A minibinder against a Streptomyces SCP domain

We start with a minibinder of 93 residues, which lays its sheet across an arginine-rich helix and the adjoining loop of an SCP domain-containing protein from Streptomyces.

Here is the target: MTHQFLPDPWEDTWRPPVTGQQYRPQNRTVLIRLLNRERARQGCRPVRLDRTMTRAAQRHSDYMARAGVLSHAGPYTSGPGDRLTEEGYRWRRAAENLARSKPNAATALRLWKASPKHRAAMLTCAYRHAGVGVSSRRGQAWWTLVLAVPR

And the starting binder: DDDEAVLSPAERARLVAVAEAAARVRLGDRGARARAVPVSASRSEDDDGNPYILFFSYVYVRSARGERVYQVAVYYYDNDGPRSLIVDAIPRQ

Predicted structure:
């Protein structure tokens, strides 16, 4: 596996944001771009990052990091659907991938790719929206990827 | 789609041109004939809350060895001045 999937800057049309912004290994946008590259290889359309779903995913990552527990269950919710509903996101289907890893988006994606169940969720073409949470604690990143078909 | 972005004709033309250029670069032939077929444009935000449009198209590129098709995702930041683009072009096999 390589990190060559990140696009190179283009001579005349691309440049990174330069002022006040940093490209961090645990950046949500980096994770979504990497996910969308894998989905493209499967023939799936890209998912977009959804603000409401991201709030749900972020709160779950924060919980997991504090509690030291890698689980789809939260303190008051049994799974990602409940958390999406709490935030007011209306959904027909939802799936969730979790990882505890080095704080690097590529590492989280690689772990999910290596697991058939997690890879299948990523590569289900019906999903249209995503939410991403990430919390760092003691050198570990606690990732939550939620994928959904809107209702 | 409820979150479909509305693009001006000029914005659409620019994003099409970007997608076509990206496919030519991926092919390795900047002079190749390319034709984008736009599929969707949707709004999103990055980590810092900067809005962007995810513009997605299929791009057909003709070369001496036949036609290739790319899935091209353009992440277009319209409030990041000057405007910037992040482009991923992935061949379909």
């Amino acid at each position: 596996m390589t990190h060559q999937f990140l696009p190179d800057p283009w001579e005349d049309t691309w440049r990174p944001p330069v002022t006040g912004q940093q490209y961090r290994p645990q950046n949500r946008t980096v994770l979504i771009r990497l996910l969308n590259r894998e989905r493209a290889r499967q023939g799936c359309r890209p998912v977009r990052l959804d603000r409401t779903m991201t709030r749900a995913a972020q709160r779950h990552s924060d919980y997991m990091a504090r509690a030291g527990v890698l689980s789809h269950a939260g303190p008051y919710t049994s799974g990602p659907g409940d958390r999406l509903t709490e935030e007011g996101y209306r959904w027909r289907r939802a799936a969730e991938n979790l990882a505890r890893s080095k704080p690097n988006a590529a590492t989280a994606l690689r772990l999910w790719k290596a697991s058939p169940k997690h890879r299948a969720a990523m590569l289900t073409c019906a999903y249209r929206h995503a939410g991403v949470g990430v919390s760092s604690r003691r050198g570990q990143a606690w990732w939550t990827l939620v994928l959904a078909v809107p209702r | 789609d409820d979150d479909e972005a509305v693009l001006s004709p000029a914005e659409r033309a620019r994003l099409v041109a970007v997608a076509e250029a990206a496919a030519r670069v991926r092919l390795g032939d900047r002079g190749a004939r390319a034709r984008a077929v736009p599929v969707s444009a949707s709004r999103s935000e990055d980590d810092d809350g900067n809005p962007y449009i995810l513009f997605f198209s299929y791009v057909y590129v003709r070369s001496a060895r036949g036609e290739r098709v790319y899935q091209v995702a353009v992440y277009y930041y319209d409030n990041d001045g000057p405007r910037s683009l992040i482009v991923d072009a992935i061949p379909r096999q």

Nothing here is measured at the bench: the structures and every effect on binding are a model's predictions.

Along the target's helix, the binder's Tyr75, Ile86 and Asp88 gather around Arg33, and its Ile90 lies over Arg37, Ala40 and Arg41. The binder's Leu54 and Phe56 cover Pro46 in the target's loop, while its Asp3 pairs with the target's Arg48. Substitutions are always in the binder, and each mutant is made from the running best and compared with it.

We begin with Q71A and I86F. Gln71 touches the target's Ala40 and Gly43 and hydrogen-bonds to the Cys44 backbone; Ile86 rests against the target's Arg33. This mutant is likely to bind far less avidly than the start. It has no reliable placement, so I can only suggest that the missing hydrogen bond or the bulkier ring is responsible.

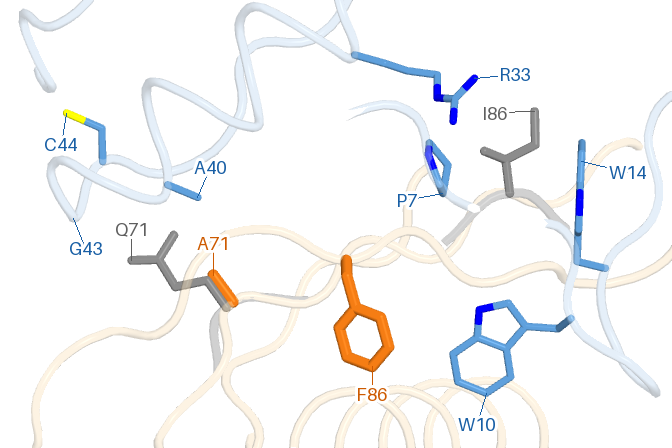
I86F and Q71A, laid onto the earlier pose near Arg33, Ala40, Gly43 and Cys44, with old side chains gray, new ones orange and target residues blue. In every panel, a dashed line is a polar contact in that particular model; the text counts only contacts that most of the models share.

Next come D46E and I90W. Asp46 grazes the target's Thr29, and Ile90 covers its Arg37, Ala40 and Arg41. The prediction is weaker binding. The model cannot settle on a pose; tryptophan may be too large to lie against that helix, though the two substitutions aren't separated.

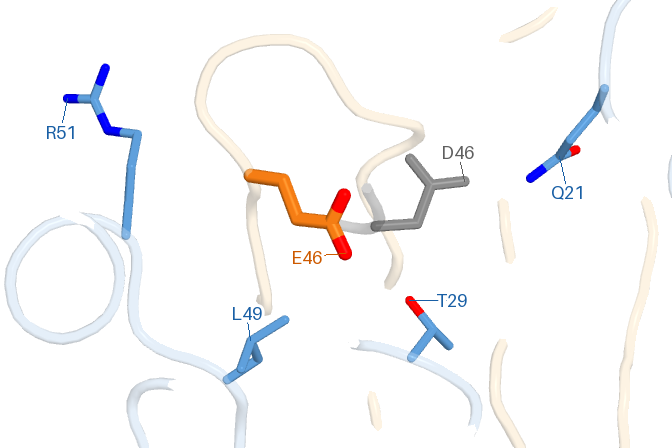
D46E, laid onto the earlier pose near the target's Thr29, Leu49 and Arg51.

Now take Y77R and V87T, where the old residues just brush the target's Thr29 and Trp10, respectively. With these substitutions, the binder is expected to bind much less strongly. The pose becomes uncertain. Such faint contacts explain little, although an added arginine could be unwelcome on so positive a face.

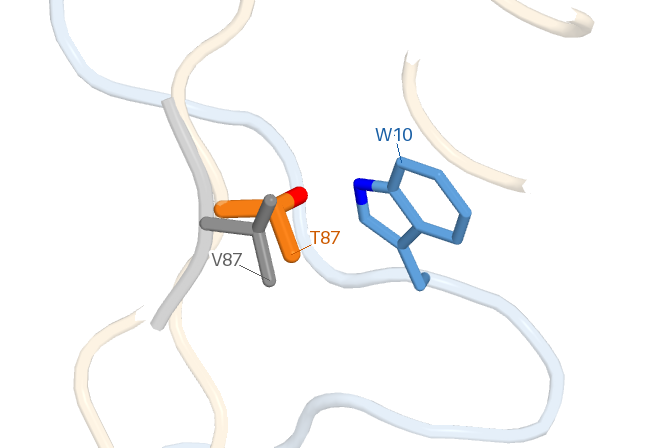
V87T, laid onto the earlier pose beside the target's Trp10.

Consider P82R with I90V. Pro82 has no lasting contact, and Ile90 spans the target's Arg37, Ala40 and Arg41. My read of the prediction is a gain in affinity, and this becomes the running best. The binder shifts, Val90 keeps Ala40 and Arg41, and Arg82 stays free of the target. A smaller branched side chain may seat the sheet better, but replacing a strand proline could matter too.

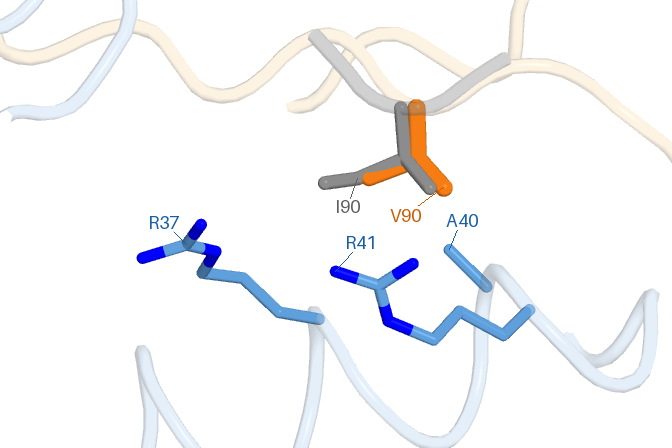
I90V with the target's Arg37, Ala40 and Arg41.

On that background we try V87Q and D88A. Val87 now leans on the target's Trp10, while Asp88 forms a salt bridge with its Arg33 and touches Arg37. This mutant is likely to bind far less avidly. No dependable pose emerges. Alanine cannot make the salt bridge, a plausible cost, and glutamine is a more polar neighbour for tryptophan.

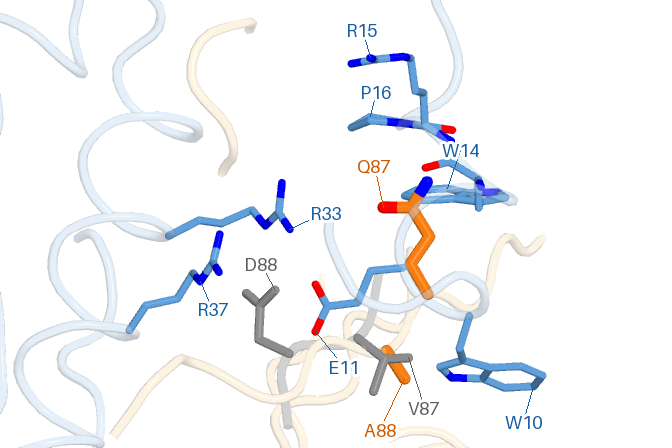
V87Q and D88A, laid onto the earlier pose near the target's Trp10, Trp14, Arg33 and Arg37.

Then V39T and D88Y: Val39 skims the target's Arg45, and Asp88 is paired with its Arg33. Computed binding is much weaker, and the placement is unresolved. Both mutants lacking Asp88 fare badly, which suggests its charge matters, though each carries a second substitution.

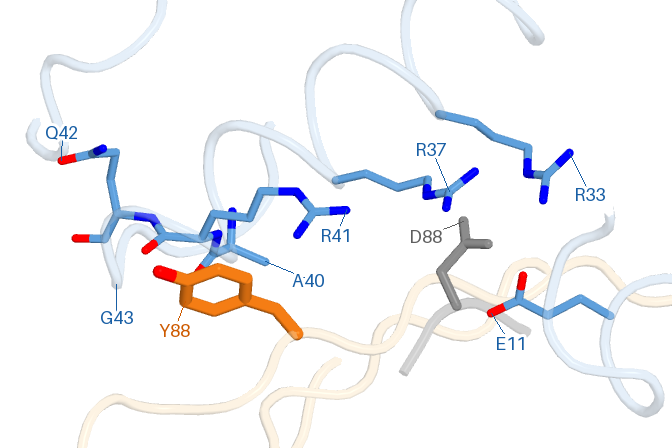
D88Y, laid onto the earlier pose near the target's Arg33, Arg37 and Arg41.

We turn to E45H and L85I. Glu45 makes a salt bridge to the target's Arg51, and Leu85 lightly touches its Trp14. Make these substitutions, and predicted binding falls sharply. The model offers no trustworthy pose. Histidine is mostly neutral, so I suspect the lost charge pair, without excluding the altered shape at position 85.

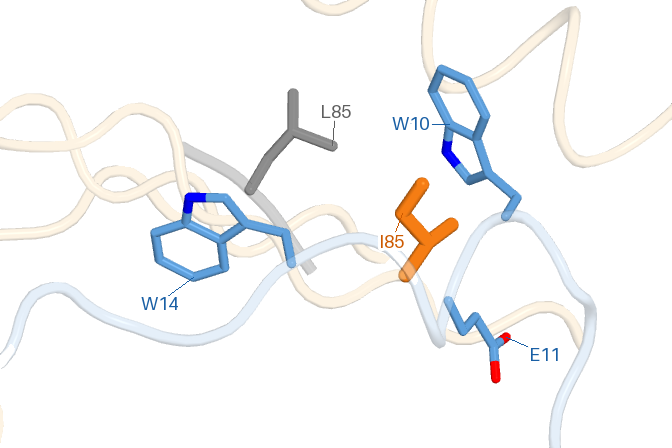
L85I, laid onto the earlier pose near the target's Trp10, Glu11 and Trp14.

Here is a single substitution, D48N, at a loop residue with no regular target contact. The model points to a gain in affinity, and we carry it forward. Asn48 meets the target's Tyr23 and Arg24 and hydrogen-bonds to the Arg24 backbone. As the pose adjusts, the binder's Asp46 bonds to the target's Gln26 and its Asp47 reaches Pro25, while its Ile86 leaves Trp14. An amide can donate a hydrogen bond where a carboxylate cannot, which may help this loop settle.

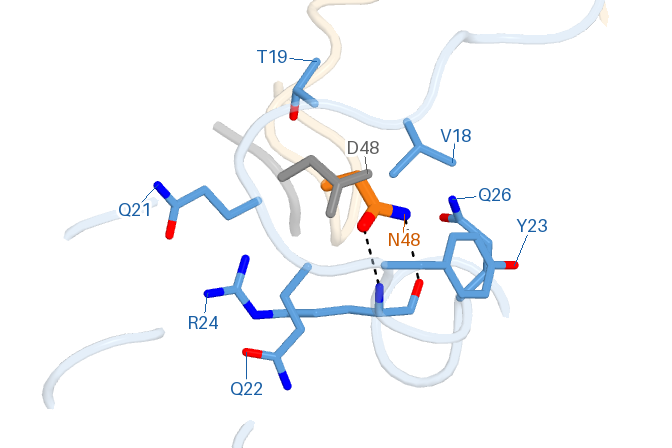
D48N with the target's Tyr23, Arg24 and Gln26.

Y58F removes just a hydroxyl, from a tyrosine that has no steady hold on the target. The mutant is likely to bind far less avidly than the running best. Phe58 makes no contact either, but the binder moves: its Val90 picks up the target's Arg37, while its loop loses links to Arg24, Pro25 and Gln26. Local contacts don't explain why.

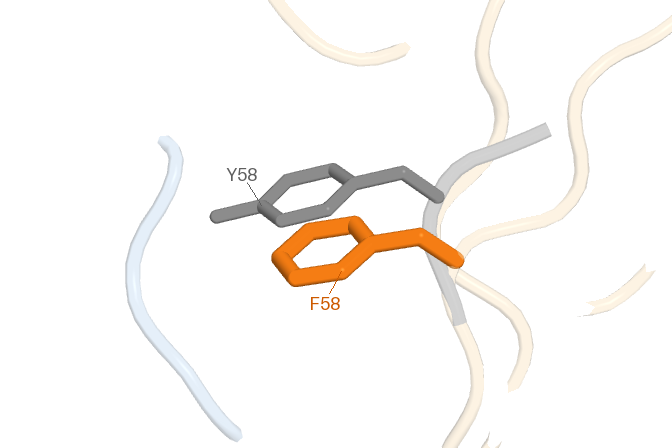
Y58F, with no target residue close enough to be drawn.

Now Q71S and A73I. Gln71 touches the target's Ala40 and Gly43 and bonds to the Cys44 backbone; Ala73 doesn't consistently reach the target. The prediction is tighter binding, so this is our new running best. Ser71 hydrogen-bonds to the Ala40 backbone, and Ile73 nestles against the target's Asn36, Ala40 and Pro46. In the shifted pose, the binder's Asp1 and Asp3 engage the target's Arg128 and His129, while its loop gives up bonds to Gln26 and Asn27. Isoleucine probably fills a gap between helix and loop, with serine leaving it room.

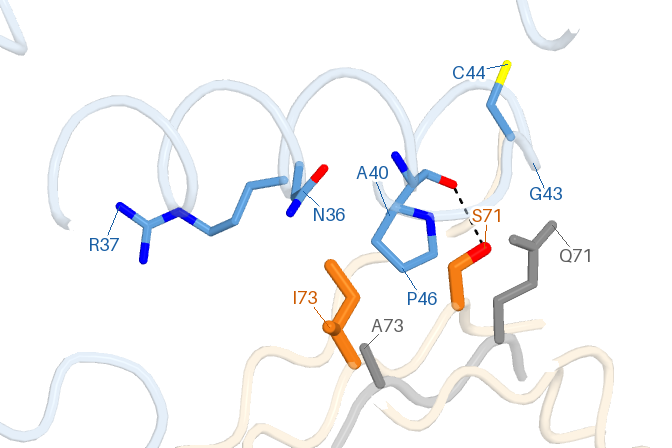
Q71S and A73I with the target's Asn36, Ala40, Cys44 and Pro46.

From there we make S42L and I73A. Ser42 grazes the target's Arg48, and Ile73 sits among its Asn36, Ala40 and Pro46. So edited, the binder is expected to bind much less strongly. Neither new residue holds a contact, and the binder's Leu54 slips off the target's Arg48. Reopening the gap at position 73 is a likely cause, though Leu42 may contribute.

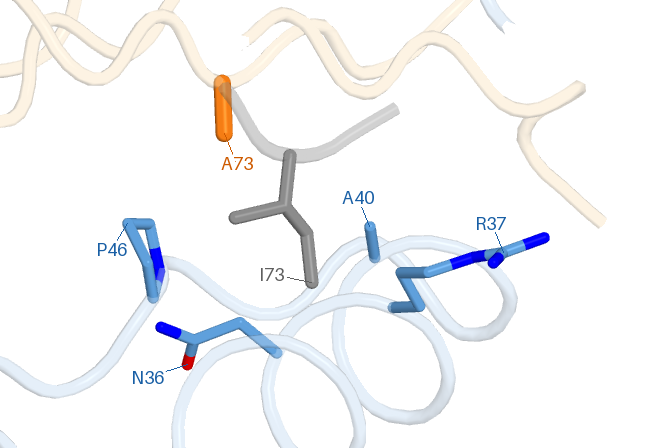
I73A with the target's Asn36, Arg37, Ala40 and Pro46.

Next are Y58V and R83V. In the current pose, Tyr58 touches the target's Gly43 and hydrogen-bonds to its backbone; Arg83 has no stable partner. My read is a large loss in predicted affinity. Val58 loses Gly43, and Val83 only brushes the target's Thr13. New salt bridges form to the target's Arg128, but the binder's Phe56, Ser71 and Ile73 all shed contacts. Together with Y58F, this suggests tyrosine helps position the sheet.

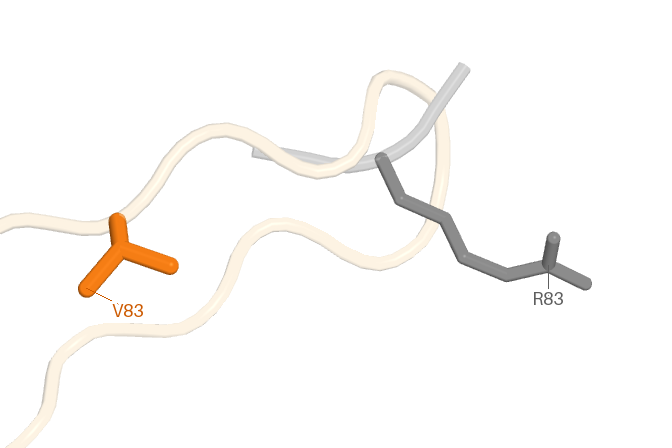
R83V, with the old binder laid onto the new pose and no target residue near enough to be drawn.

Take E45D with F56R. Glu45 pairs with the target's Arg51, and Phe56 covers its Cys44, Arg45 and Pro46. This mutant is likely to bind far less avidly, and it cannot be placed with any certainty. Arginine would trade a flat nonpolar surface for a positive charge beside Arg45, and the shorter aspartate might struggle to reach Arg51.

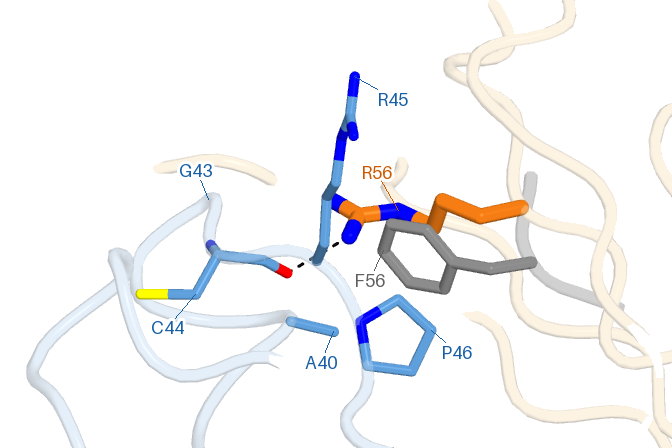
F56R, laid onto the earlier pose near the target's Cys44, Arg45 and Pro46.

Now S71Q and Q93E. Ser71 bonds to the target's Ala40 backbone. Gln93 lies against the target's Arg41, bonds to it backbone to backbone, and also bonds to Gln42. Computed binding is much weaker. Gln71 touches Ala40 without the hydrogen bond, Glu93 lets go, and the binder's Tyr58 loses its bond to Gly43. Glutamine may be too long beside Ile73, and the added acid finds no partner despite the nearby arginine.

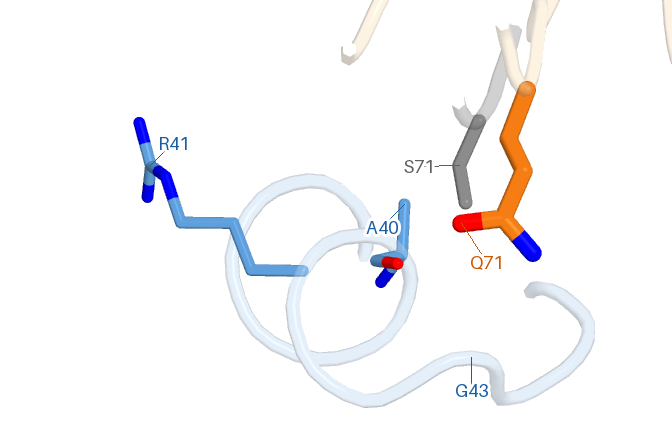
S71Q with the target's Ala40, Arg41 and Gly43.

We move to E45H with F56D, changing the partner of the target's Arg51 and the ring over its Cys44, Arg45 and Pro46. With this pair, binding is expected to be far weaker. His45 hydrogen-bonds to Arg51 in place of the salt bridge, Asp56 keeps only Pro46, and the binder's Tyr58 and Ser71 lose their backbone bonds. Either charge at position 56 accompanies a large loss, suggesting that the ring matters, though Glu45 changes both times.

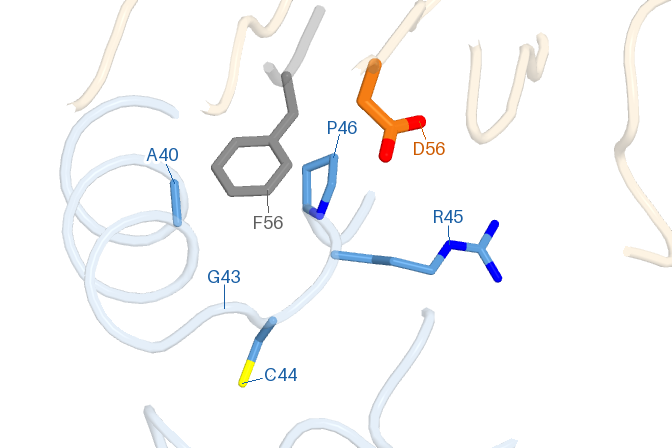
F56D with the target's Cys44, Arg45 and Pro46.

Consider I73K and Y76E. Ile73 contacts the target's Asn36, Ala40 and Pro46, while Tyr76 has no persistent contact. The model indicates a steep loss in affinity and gives no firm pose. Lysine would bring charge into a largely nonpolar spot, and Glu76 might unsettle the binder's own sheet.

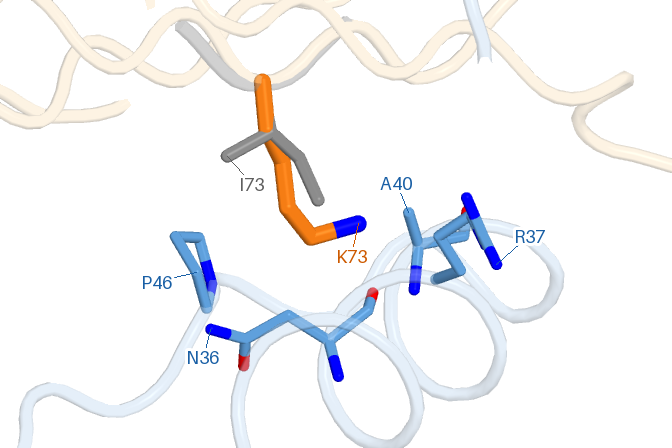
I73K, laid onto the earlier pose near the target's Asn36, Ala40 and Pro46.

Then A21V and R92M. Ala21, in the binder's helix, makes no regular target contact, and Arg92 rests on the target's Gly43. This mutant is likely to bind about as well as the running best, which we keep. Val21 stays clear and Met92 still touches Gly43, so that contact may not need a charge. The pose shifts, and the binder's Asp88 loses its salt bridge to the target's Arg37.

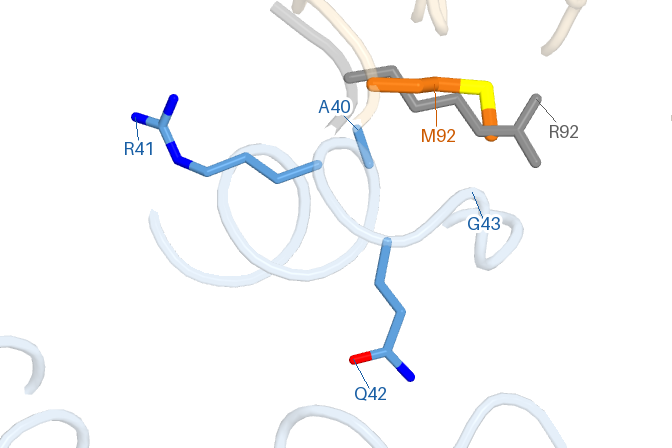
R92M with the target's Arg41, Gln42 and Gly43.

The best design overall carries D48N, Q71S, A73I, P82R and I90V. It is predicted to bind far better than the start, with a confidently modelled interface, although Asn48's contacts do not persist in it.

Here is its sequence: DDDEAVLSPAERARLVAVAEAAARVRLGDRGARARAVPVSASRSEDDNGNPYILFFSYVYVRSARGERVYSVIVYYYDNDGRRSLIVDAVPRQ

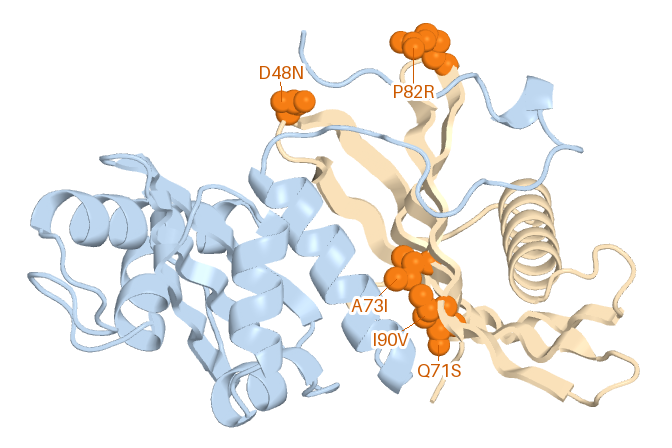
The whole final complex, with the target pale blue, the binder pale orange and side chains that differ from the start as orange spheres.

So what does this target want? Bearing in mind that most substitutions come in pairs, the predictions favor a close-fitting, uncharged centre. That means an aromatic Phe56 over the target's Cys44 to Pro46, a branched Ile73 between its Asn36, Ala40 and Pro46, and a compact Val90 against its helix. Beside them, the binder's small Ser71, its Tyr58 and its Gln93 supply hydrogen bonds to the target's backbone at Ala40, Gly43 and Arg41.

Around that centre, the predictions favor acids with specific partners, notably the binder's Asp88 for the target's Arg33 and Arg37, and its Glu45 for Arg51. Its Asp1, Asp3 and Asp47 also pair with arginines, but go untested. Extra negative charge is no general recipe, since neutral asparagine is preferred at position 48. On this evidence, avoid charge at binder positions 56 and 73, shrinking 73 to alanine, great bulk at 90, removing the acids at 45 and 88, and losing the hydroxyl of Tyr58.